An arginine juts from a helix at the binding site of this target, an OsmC family protein from Hydrogenothermaceae, and several binder residues gather around it. Nearby lie a largely nonpolar patch and a scattering of charged side chains.

Target sequence: MAEEKKAIVELTDKGFLGKMENKDFVLNLSETTFNATDLMLISIGYCFGITVDAYAKHKGLNISNLKINVHGKKHETENRYEYITLEVSFDGDLTPEQRERVIVIGKRGCTVSNSMLKAPEIEVKLV

The binder is a helical minibinder of 63 residues that meets the target mainly through its second and third helices.

Starting sequence: RSPMDRYSEASTARARELLEQGRVQEAVYLLLDVLDALPDGYESPEYEEVQSVLSEGMDRLYN

Structure prediction before any mutation:
């Protein structure tokens, strides 16, 4: 059965609040100072990063200072990001082959980037 | 059926069982091994099911 997630974003007099339906934590999105597209870039970096972290731990590869610089460039004329680049760095005693493999798996296991590459259907309904 | 297809199918079924038992890290590690072994990466016929279960496991592991 395919996994489903439900999020709620609500405008209140405190600003925009965001939460997951099945979690108690509530984030005041307006107070983050992040734009919606900032959150999009951060989510890709996070998705890639946790995949790298899990793979490295599983393989006994000791990495530290994992950092992903995520650079998005908007399309010149269309309202969308055209390029998203992940620049990855970390410390660790890894061979060049192991370093490349970590990157390959990080990308291969990232659902967020896959959802952009195979764009989901988006439906808007007034209820 | 290829040996990779059998390995992937069995591993995915096992991973689903592990997730149902709350053994999330074991499920994730099992599927990362499968993902690592796929000869054609994204284009391997096994990729979509493996990634679907892995994604669920990753969300629970890093919740």
């Amino acid at each position: 059965m395919a996994e489903e997630k439900k999020a709620i974003v609500e405008l209140t007099d405190k600003g925009f609040l965001g939460k997951m339906e099945n979690k108690d934590f509530v984030l005041n999105l307006s107070e983050t100072t992040f734009n919606a597209t900032d959150l999009m870039l951060i989510s890709i970096g996070y998705c890639f990063g946790i995949t790298v972290d899990a793979y490295a731990k599983h393989k006994g590869l000791n990495i530290s200072n994992l950092k992903i610089n995520v650079h998005g460039k908007k399309h010149e004329t269309e309202n969308r990001y055209e390029y998203i680049t992940l620049e990855v760095s970390f410390d660790g005693d890894l061979t060049p082959e192991q370093r490349e493999r970590v990157i390959v798996i990080g990308k291969r296991g990232c659902t967020v980037s896959n959802s952009m590459l195979k764009a989901p259907e988006i439906e808007v309904k007034l209820v | 059926r290829s040996p990779m297809d059998r390995y992937s199918e069995a591993s995915t079924a096992r991973a689903r069982e592990l997730l149902e038992q709350g053994r999330v890290q074991e499920a994730v590690y099992l599927l990362l091994d499968v993902l690592d072994a796929l000869p054609d990466g994204y284009e391997s016929p096994e990729y979509e099911e493996v990634q679907s279960v892995l994604s669920e496991g990753m969300d629970r592991l890093y919740n």

Every structure and every effect on binding described here comes from computation, and none has been measured. Each variant is made from the best design so far and compared with it.

## D33S

Would D33S strengthen the binder's predicted grip on the target?

No, predicted binding stays roughly where it was. On binder helix 2, D33 lies against the target's H58, hydrogen bonds to it and forms a salt bridge with K59. The shorter, neutral serine only grazes H58. However, the binder's D36 now pairs with target K59, and its D40 with target R101 and R108, which may make up for the loss. D33 stays.

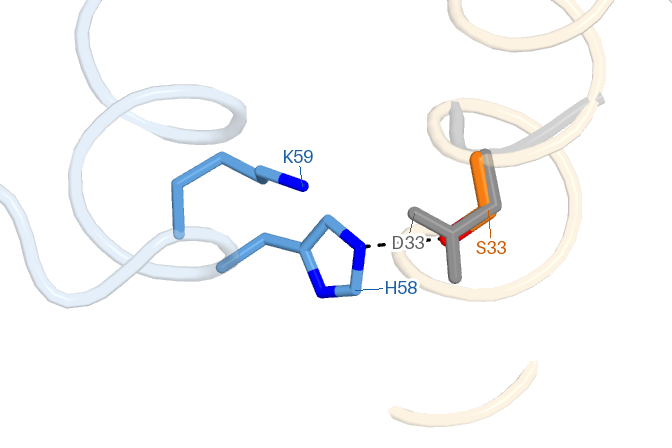
D33S beside target H58 and K59, with the old side chain in gray, the new one in orange and the target's residues in blue. Throughout, dashed lines are the polar contacts of just the one model drawn; a bond that most other predictions lack is treated as absent in the text.

## D59Y

Does D59Y confer improved recognition of the target in the model?

No, modelled recognition worsens. On binder helix 3, D59 forms a salt bridge with the target's K5, although it also sits near the like charge of E3. Tyrosine instead rests against target K23 and hydrogen bonds to it. The charge pair with K5 seems to be worth more than this new contact and any relief from repulsion, so the aspartate is kept.

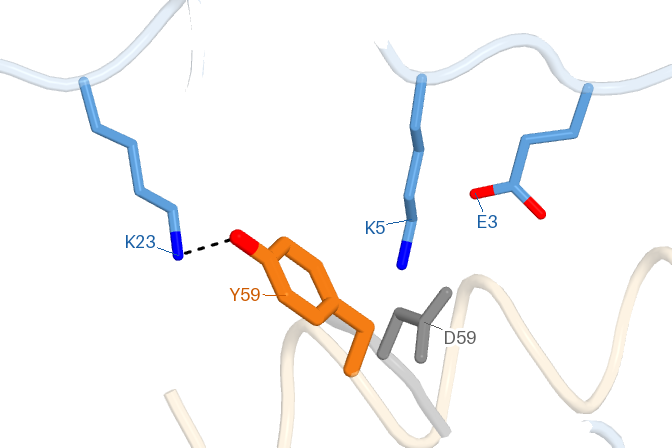
D59Y with the target's E3, K5 and K23.

## R16G

How does predicted binding shift, if at all, with R16G?

It shows no real shift. R16 sits on binder helix 1, away from the main interface, and only brushes the target's M1. Glycine makes no lasting contact, but there is little here to lose. The mutation is not carried forward.

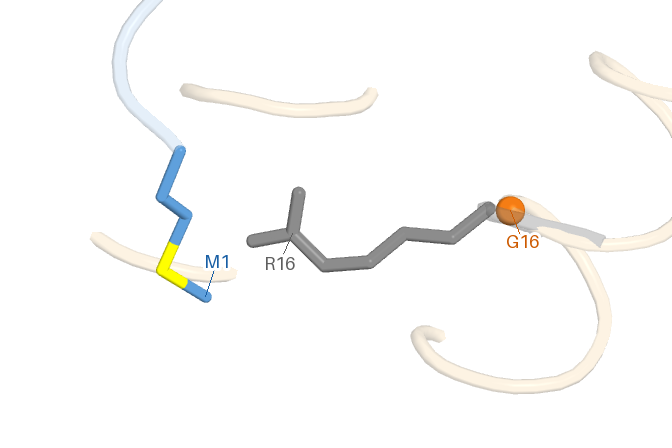
R16G and the target's M1.

## L32H+E48W

Would L32H+E48W be preferred over the best design so far for engaging the target?

No, the starting design is predicted to bind better, and it stays. On binder helix 2, histidine lies against target A54 and Y55 as leucine does, but brings polar atoms to a largely nonpolar spot. On helix 3, tryptophan gives up the salt bridge from E48 to target K118 and merely skims N114 and K118. The binder's L35 also loses its hold on target R108. Either mutation, or both, could be responsible.

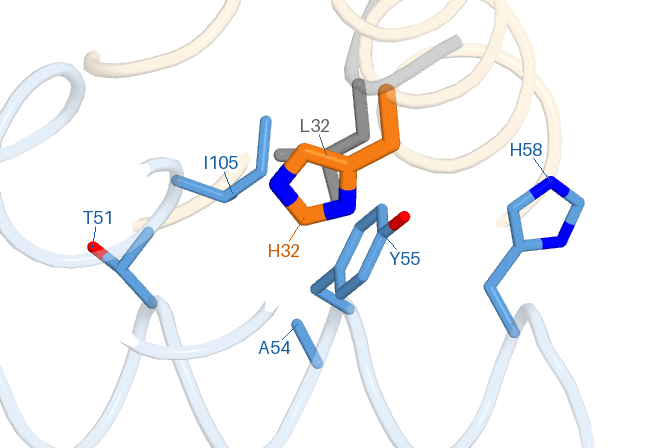
L32H among the target's T51, A54, Y55, H58 and I105.

## S55Q

Would S55Q be expected to tighten the binder's hold on the target?

No, the expected hold is about the same. S55, on binder helix 3, hydrogen bonds to the target's T111. Glutamine preserves that bond and also lays its longer side chain against the threonine. The added contact apparently counts for little, and serine remains.

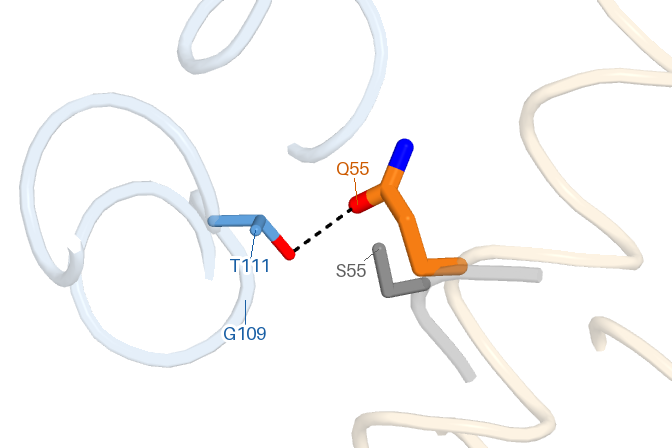
S55Q near target G109 and T111.

## R16F

Does R16F improve predicted recognition of the target?

No, predicted recognition is essentially unaffected. The arginine's faint contact with target M1 disappears, and the phenylalanine ring finds no stable partner. With glycine and a large aromatic residue faring alike, this helix 1 position seems to have little say in the interface. R16 is retained.

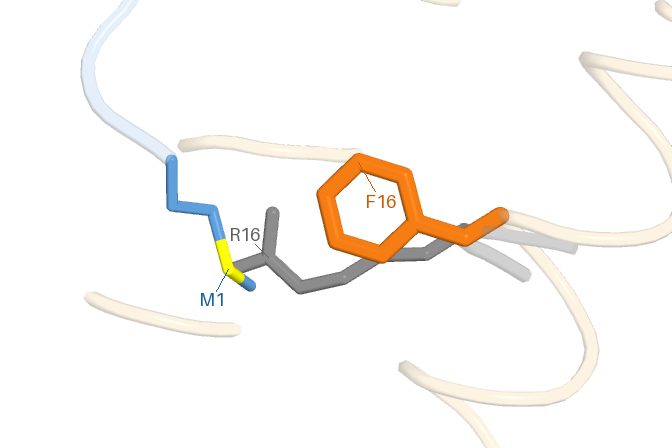
R16F shown with target M1.

## S55R

Which way, if any, does computed binding move with S55R?

It hardly moves. Arginine leans on target T111 but lacks the serine's hydrogen bond. Contacts also rearrange elsewhere: the binder's Y47 lets go of target R108 while its D40 and Q51 take hold there, and its D36 pairs with target K59. These exchanges bring no net predicted gain, so the variant is set aside.

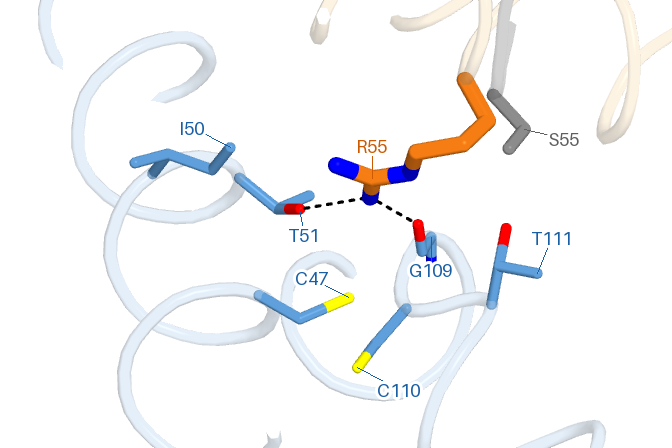
S55R with the target's C47, I50, T51, G109, C110 and T111.

## S55A+D59L

Would the predictions favor S55A+D59L over the best design so far?

No, the starting design has the better predicted binding, and neither mutation is kept. Alanine cannot make the serine's hydrogen bond to target T111, and leucine touches target K5 without being able to pair with its charge. The two helix 3 mutations are not tested separately. Still, S55R loses the same hydrogen bond at no evident cost, whereas D59Y loses the same salt bridge and fares worse, making D59L the likelier cause.

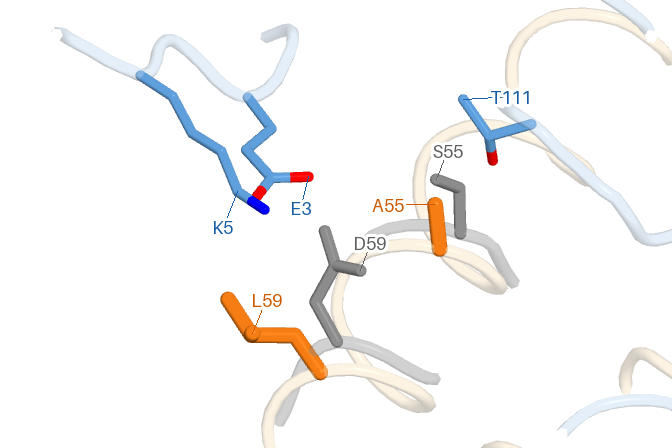
S55A+D59L beside target E3, K5 and T111.

## D36F

Would D36F give the binder a stronger modelled grip?

No, the modelled grip weakens. From binder helix 2, D36 hydrogen bonds to target Y55, forms a salt bridge with R101 and lies against Y55 and I105. Phenylalanine settles against target R101, V104 and I105, and its backbone bonds to R108, but the salt bridge and the bond to Y55 are gone. Nonpolar contact appears to be a poor substitute for those polar links. D36 stays.

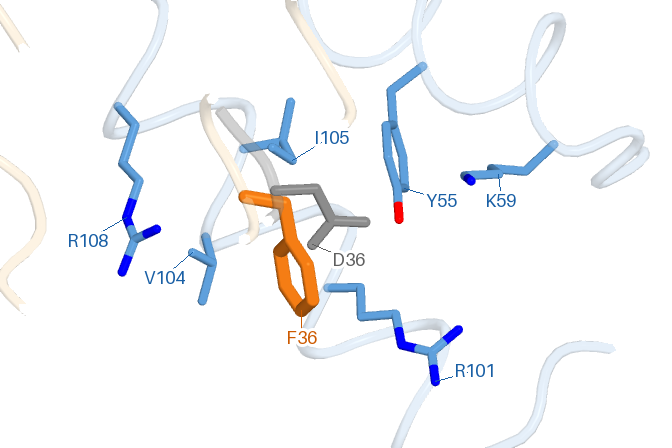
D36F among the target's Y55, K59, R101, V104, I105 and R108.

## M58Y

Is M58Y predicted to improve recognition of the target?

No, predicted recognition becomes far worse. M58 reaches from binder helix 3 to the target's I50, T51 and A54. With tyrosine there, the binder cannot be placed reliably on the target, so there are no new contacts to interpret. One plausible reading is that flexible methionine fits a snug space that cannot take a rigid ring with a polar tip. Methionine is kept.

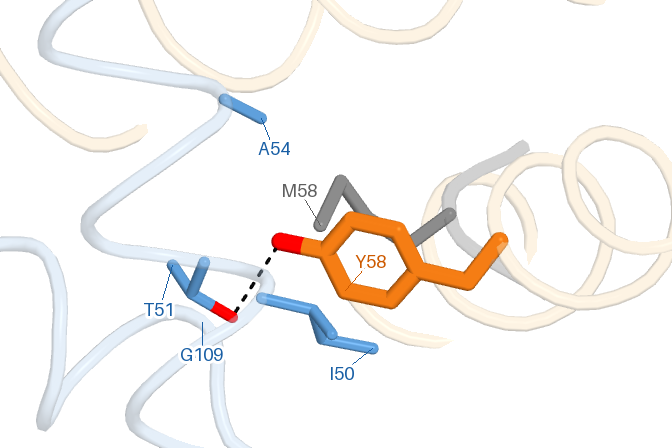
M58Y with target I50, T51, A54 and G109.

## S55L

What shift, if any, does S55L bring to predicted binding?

It brings none to speak of. Leucine rests against target T111, trading the serine's hydrogen bond for nonpolar contact. Glutamine, arginine and leucine all fare about as well as serine, which suggests that position 55 has room to spare and does not depend on that bond. The starting design remains the best so far.

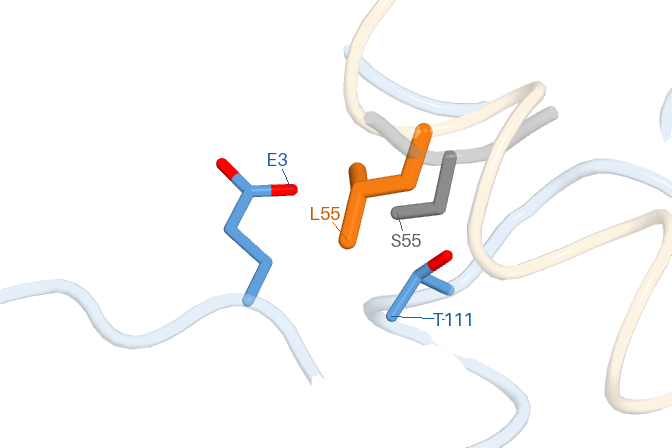
S55L near the target's E3 and T111.

## E56I

Would E56I be preferred over the best design so far for engaging the target?

Yes, it is predicted to bind better. On binder helix 3, E56 lies against the target's E3, putting two negative side chains together. Isoleucine keeps the contact without the charge, which probably relieves repulsion. The binder's D36 also gains a salt bridge to target K59, and its D40 and Q51 engage target R108 as Y47 withdraws. That same rearrangement accompanies S55R without benefit, so it is a less likely explanation. E56I is carried forward.

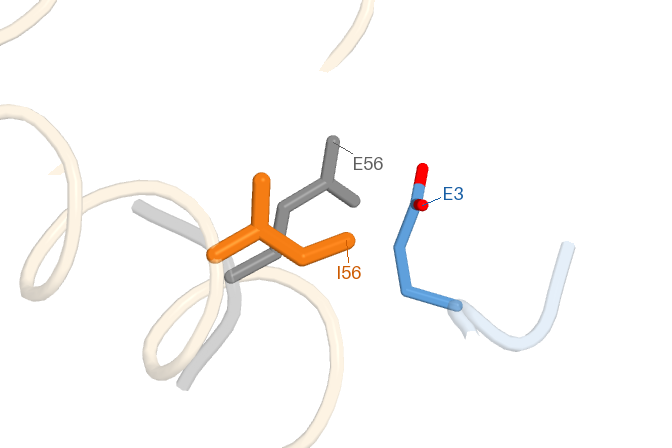
E56I beside target E3.

## Y62L

Would Y62L strengthen the predicted grip of the design that now carries E56I?

No, it weakens the predicted grip. Near the end of binder helix 3, Y62 spreads over the target's I50, D53 and A54, with hydrogen bonds to D53 and to the backbone of I50 and A54. Leucine holds no steady contact with any of them, perhaps because it lacks both the reach and the hydroxyl. A new salt bridge from binder R60 to target E3 does not appear to compensate, and Y62 stays.

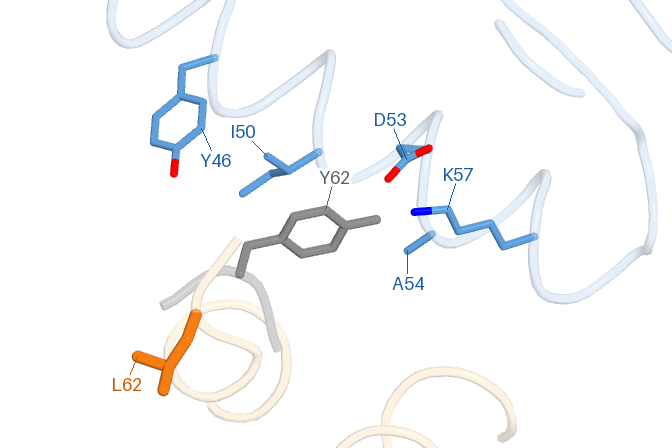
Y62L with the target's Y46, I50, D53, A54 and K57.

## Y62F

Does Y62F confer better computed recognition of the target?

No, computed recognition worsens. Phenylalanine keeps the ring and lacks only the hydroxyl. It still touches target I50, but the hydrogen bonds and the contacts with D53 and A54 vanish. Taken with Y62L, this suggests that hydrophobic bulk is not enough and that the hydroxyl helps seat the ring. Tyrosine is again retained.

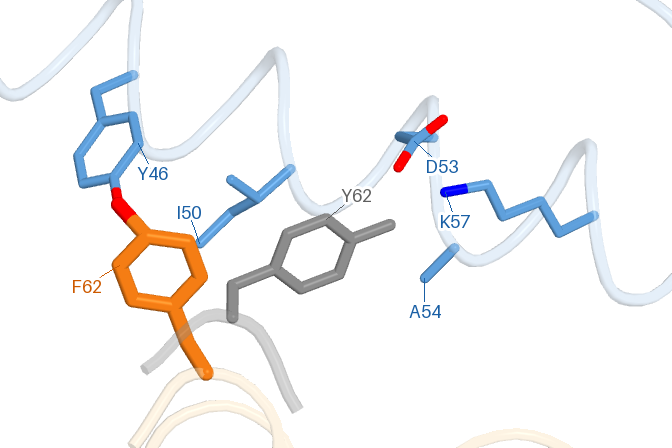
Y62F alongside target Y46, I50, D53, A54 and K57.

## L38A+Y47K

How does predicted binding shift, if at all, with L38A+Y47K?

It shifts upward, and both mutations enter the best design so far. Binder residue 38, in the loop between helices 2 and 3, hydrogen bonds to target R108 through its backbone, whether it is leucine or alanine. On helix 3, Y47 by now only grazes R108, and lysine makes no lasting target contact. The contacts do not explain the gain, and this variant alone cannot assign it to either mutation.

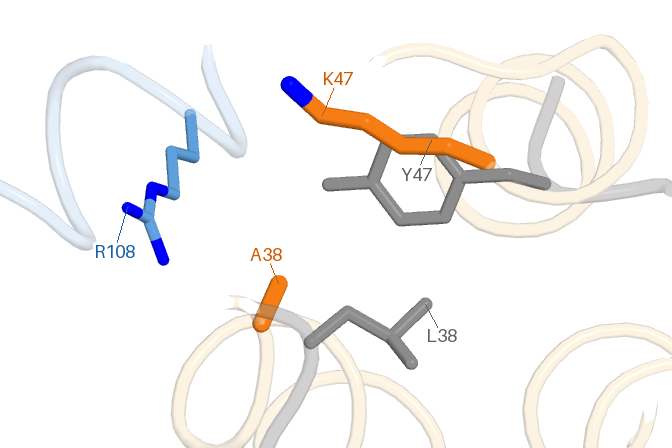
L38A+Y47K with the target's R108.

## N63Q

Would N63Q be expected to engage the target better than the best design so far?

No, neither is predicted to bind better than the other. N63 is the binder's last residue and makes only glancing contact with target K23. Glutamine offers the same amide on a longer arm but finds no steady partner, as might be expected at a loose chain end. N63 stays.

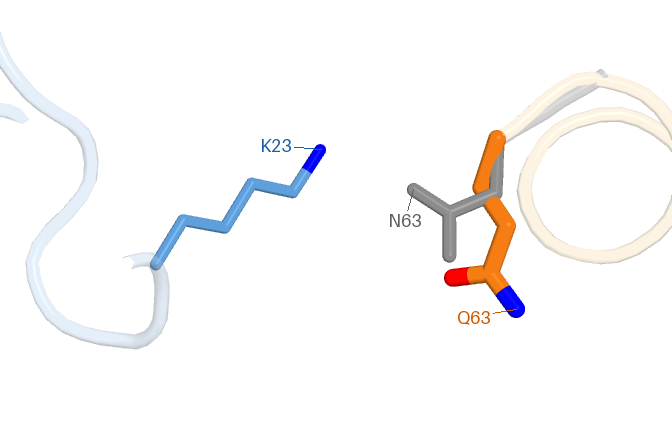
N63Q and target K23.

## E48F

Would E48F firm up the binder's modelled hold on the target?

No, the modelled hold loosens. Phenylalanine removes the salt bridge from binder helix 3 to target K118 and makes no stable contact in return. The binder's E43 pairs with K118 instead, while its S55 loses the hydrogen bond to target T111. The result points to a useful negative charge at position 48, consistent with L32H+E48W, and glutamate is kept.

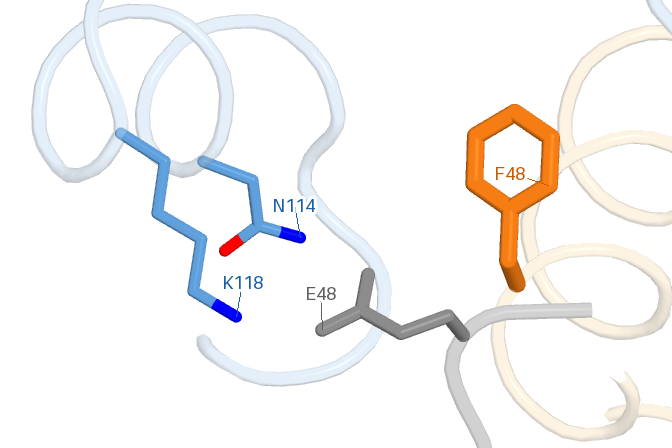
E48F with the target's N114 and K118.

## K47Y

Does K47Y improve predicted recognition of the target?

Yes, predicted recognition improves, and the mutation is kept. It returns the original tyrosine to binder helix 3 while A38 and I56 stay in place. Lysine has no steady target contact and tyrosine only brushes target R108, so the contacts explain little, though removing a positive charge near that arginine may help. Since tyrosine does better here, the gain from L38A+Y47K most likely comes from L38A.

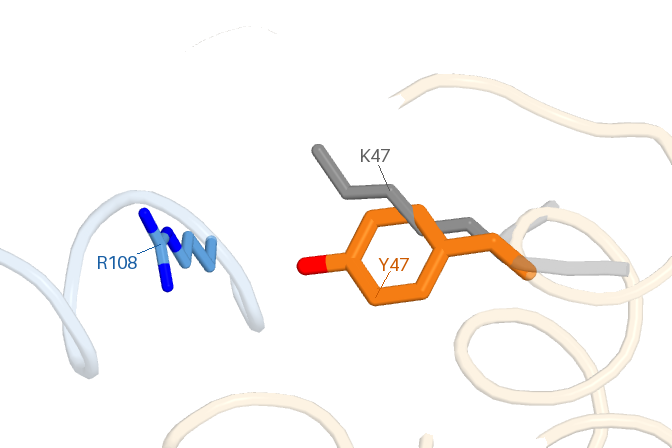
K47Y beside target R108.

## What the target favors

The best design overall carries L38A+E56I and is predicted to bind far better than the starting design, with a confidently modelled interface.

Final sequence: RSPMDRYSEASTARARELLEQGRVQEAVYLLLDVLDAAPDGYESPEYEEVQSVLSIGMDRLYN

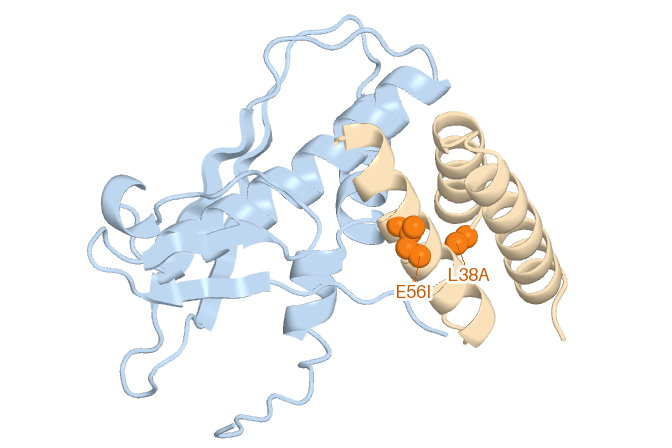
The whole final complex, with the target in pale blue, the binder in pale orange and the side chains changed by L38A+E56I as orange spheres.

The predictions favor a nonpolar center, with the binder's L32 against target A54 and Y55 and its flexible M58 against target I50 and A54. Beside these they favor tyrosine at binder position 62, where the ring covers the target helix and the hydroxyl can bond to target D53.

Around that center, they favor acidic side chains facing the target's positive charges: binder D36 toward K59 and R101, E48 toward K118, and D59 toward K5. At binder position 56, which lies against target E3, uncharged isoleucine is preferred to glutamate. The target's R108 is held by the binder's D40 and Q51 and the backbone of L35 and A38. Nearby, the predictions prefer alanine to leucine at 38 and tyrosine to lysine at 47, for reasons the contacts leave open. The binder's Y29 and D33 meet target H58, although serine is tolerated at 33, and positions 16, 55 and 63 are indifferent to the mutations tried.

By these predictions, the changes to avoid are replacing the acids at 36, 48 or 59 with aromatic residues, giving up the tyrosine at 62 and, above all, putting a tyrosine in place of M58.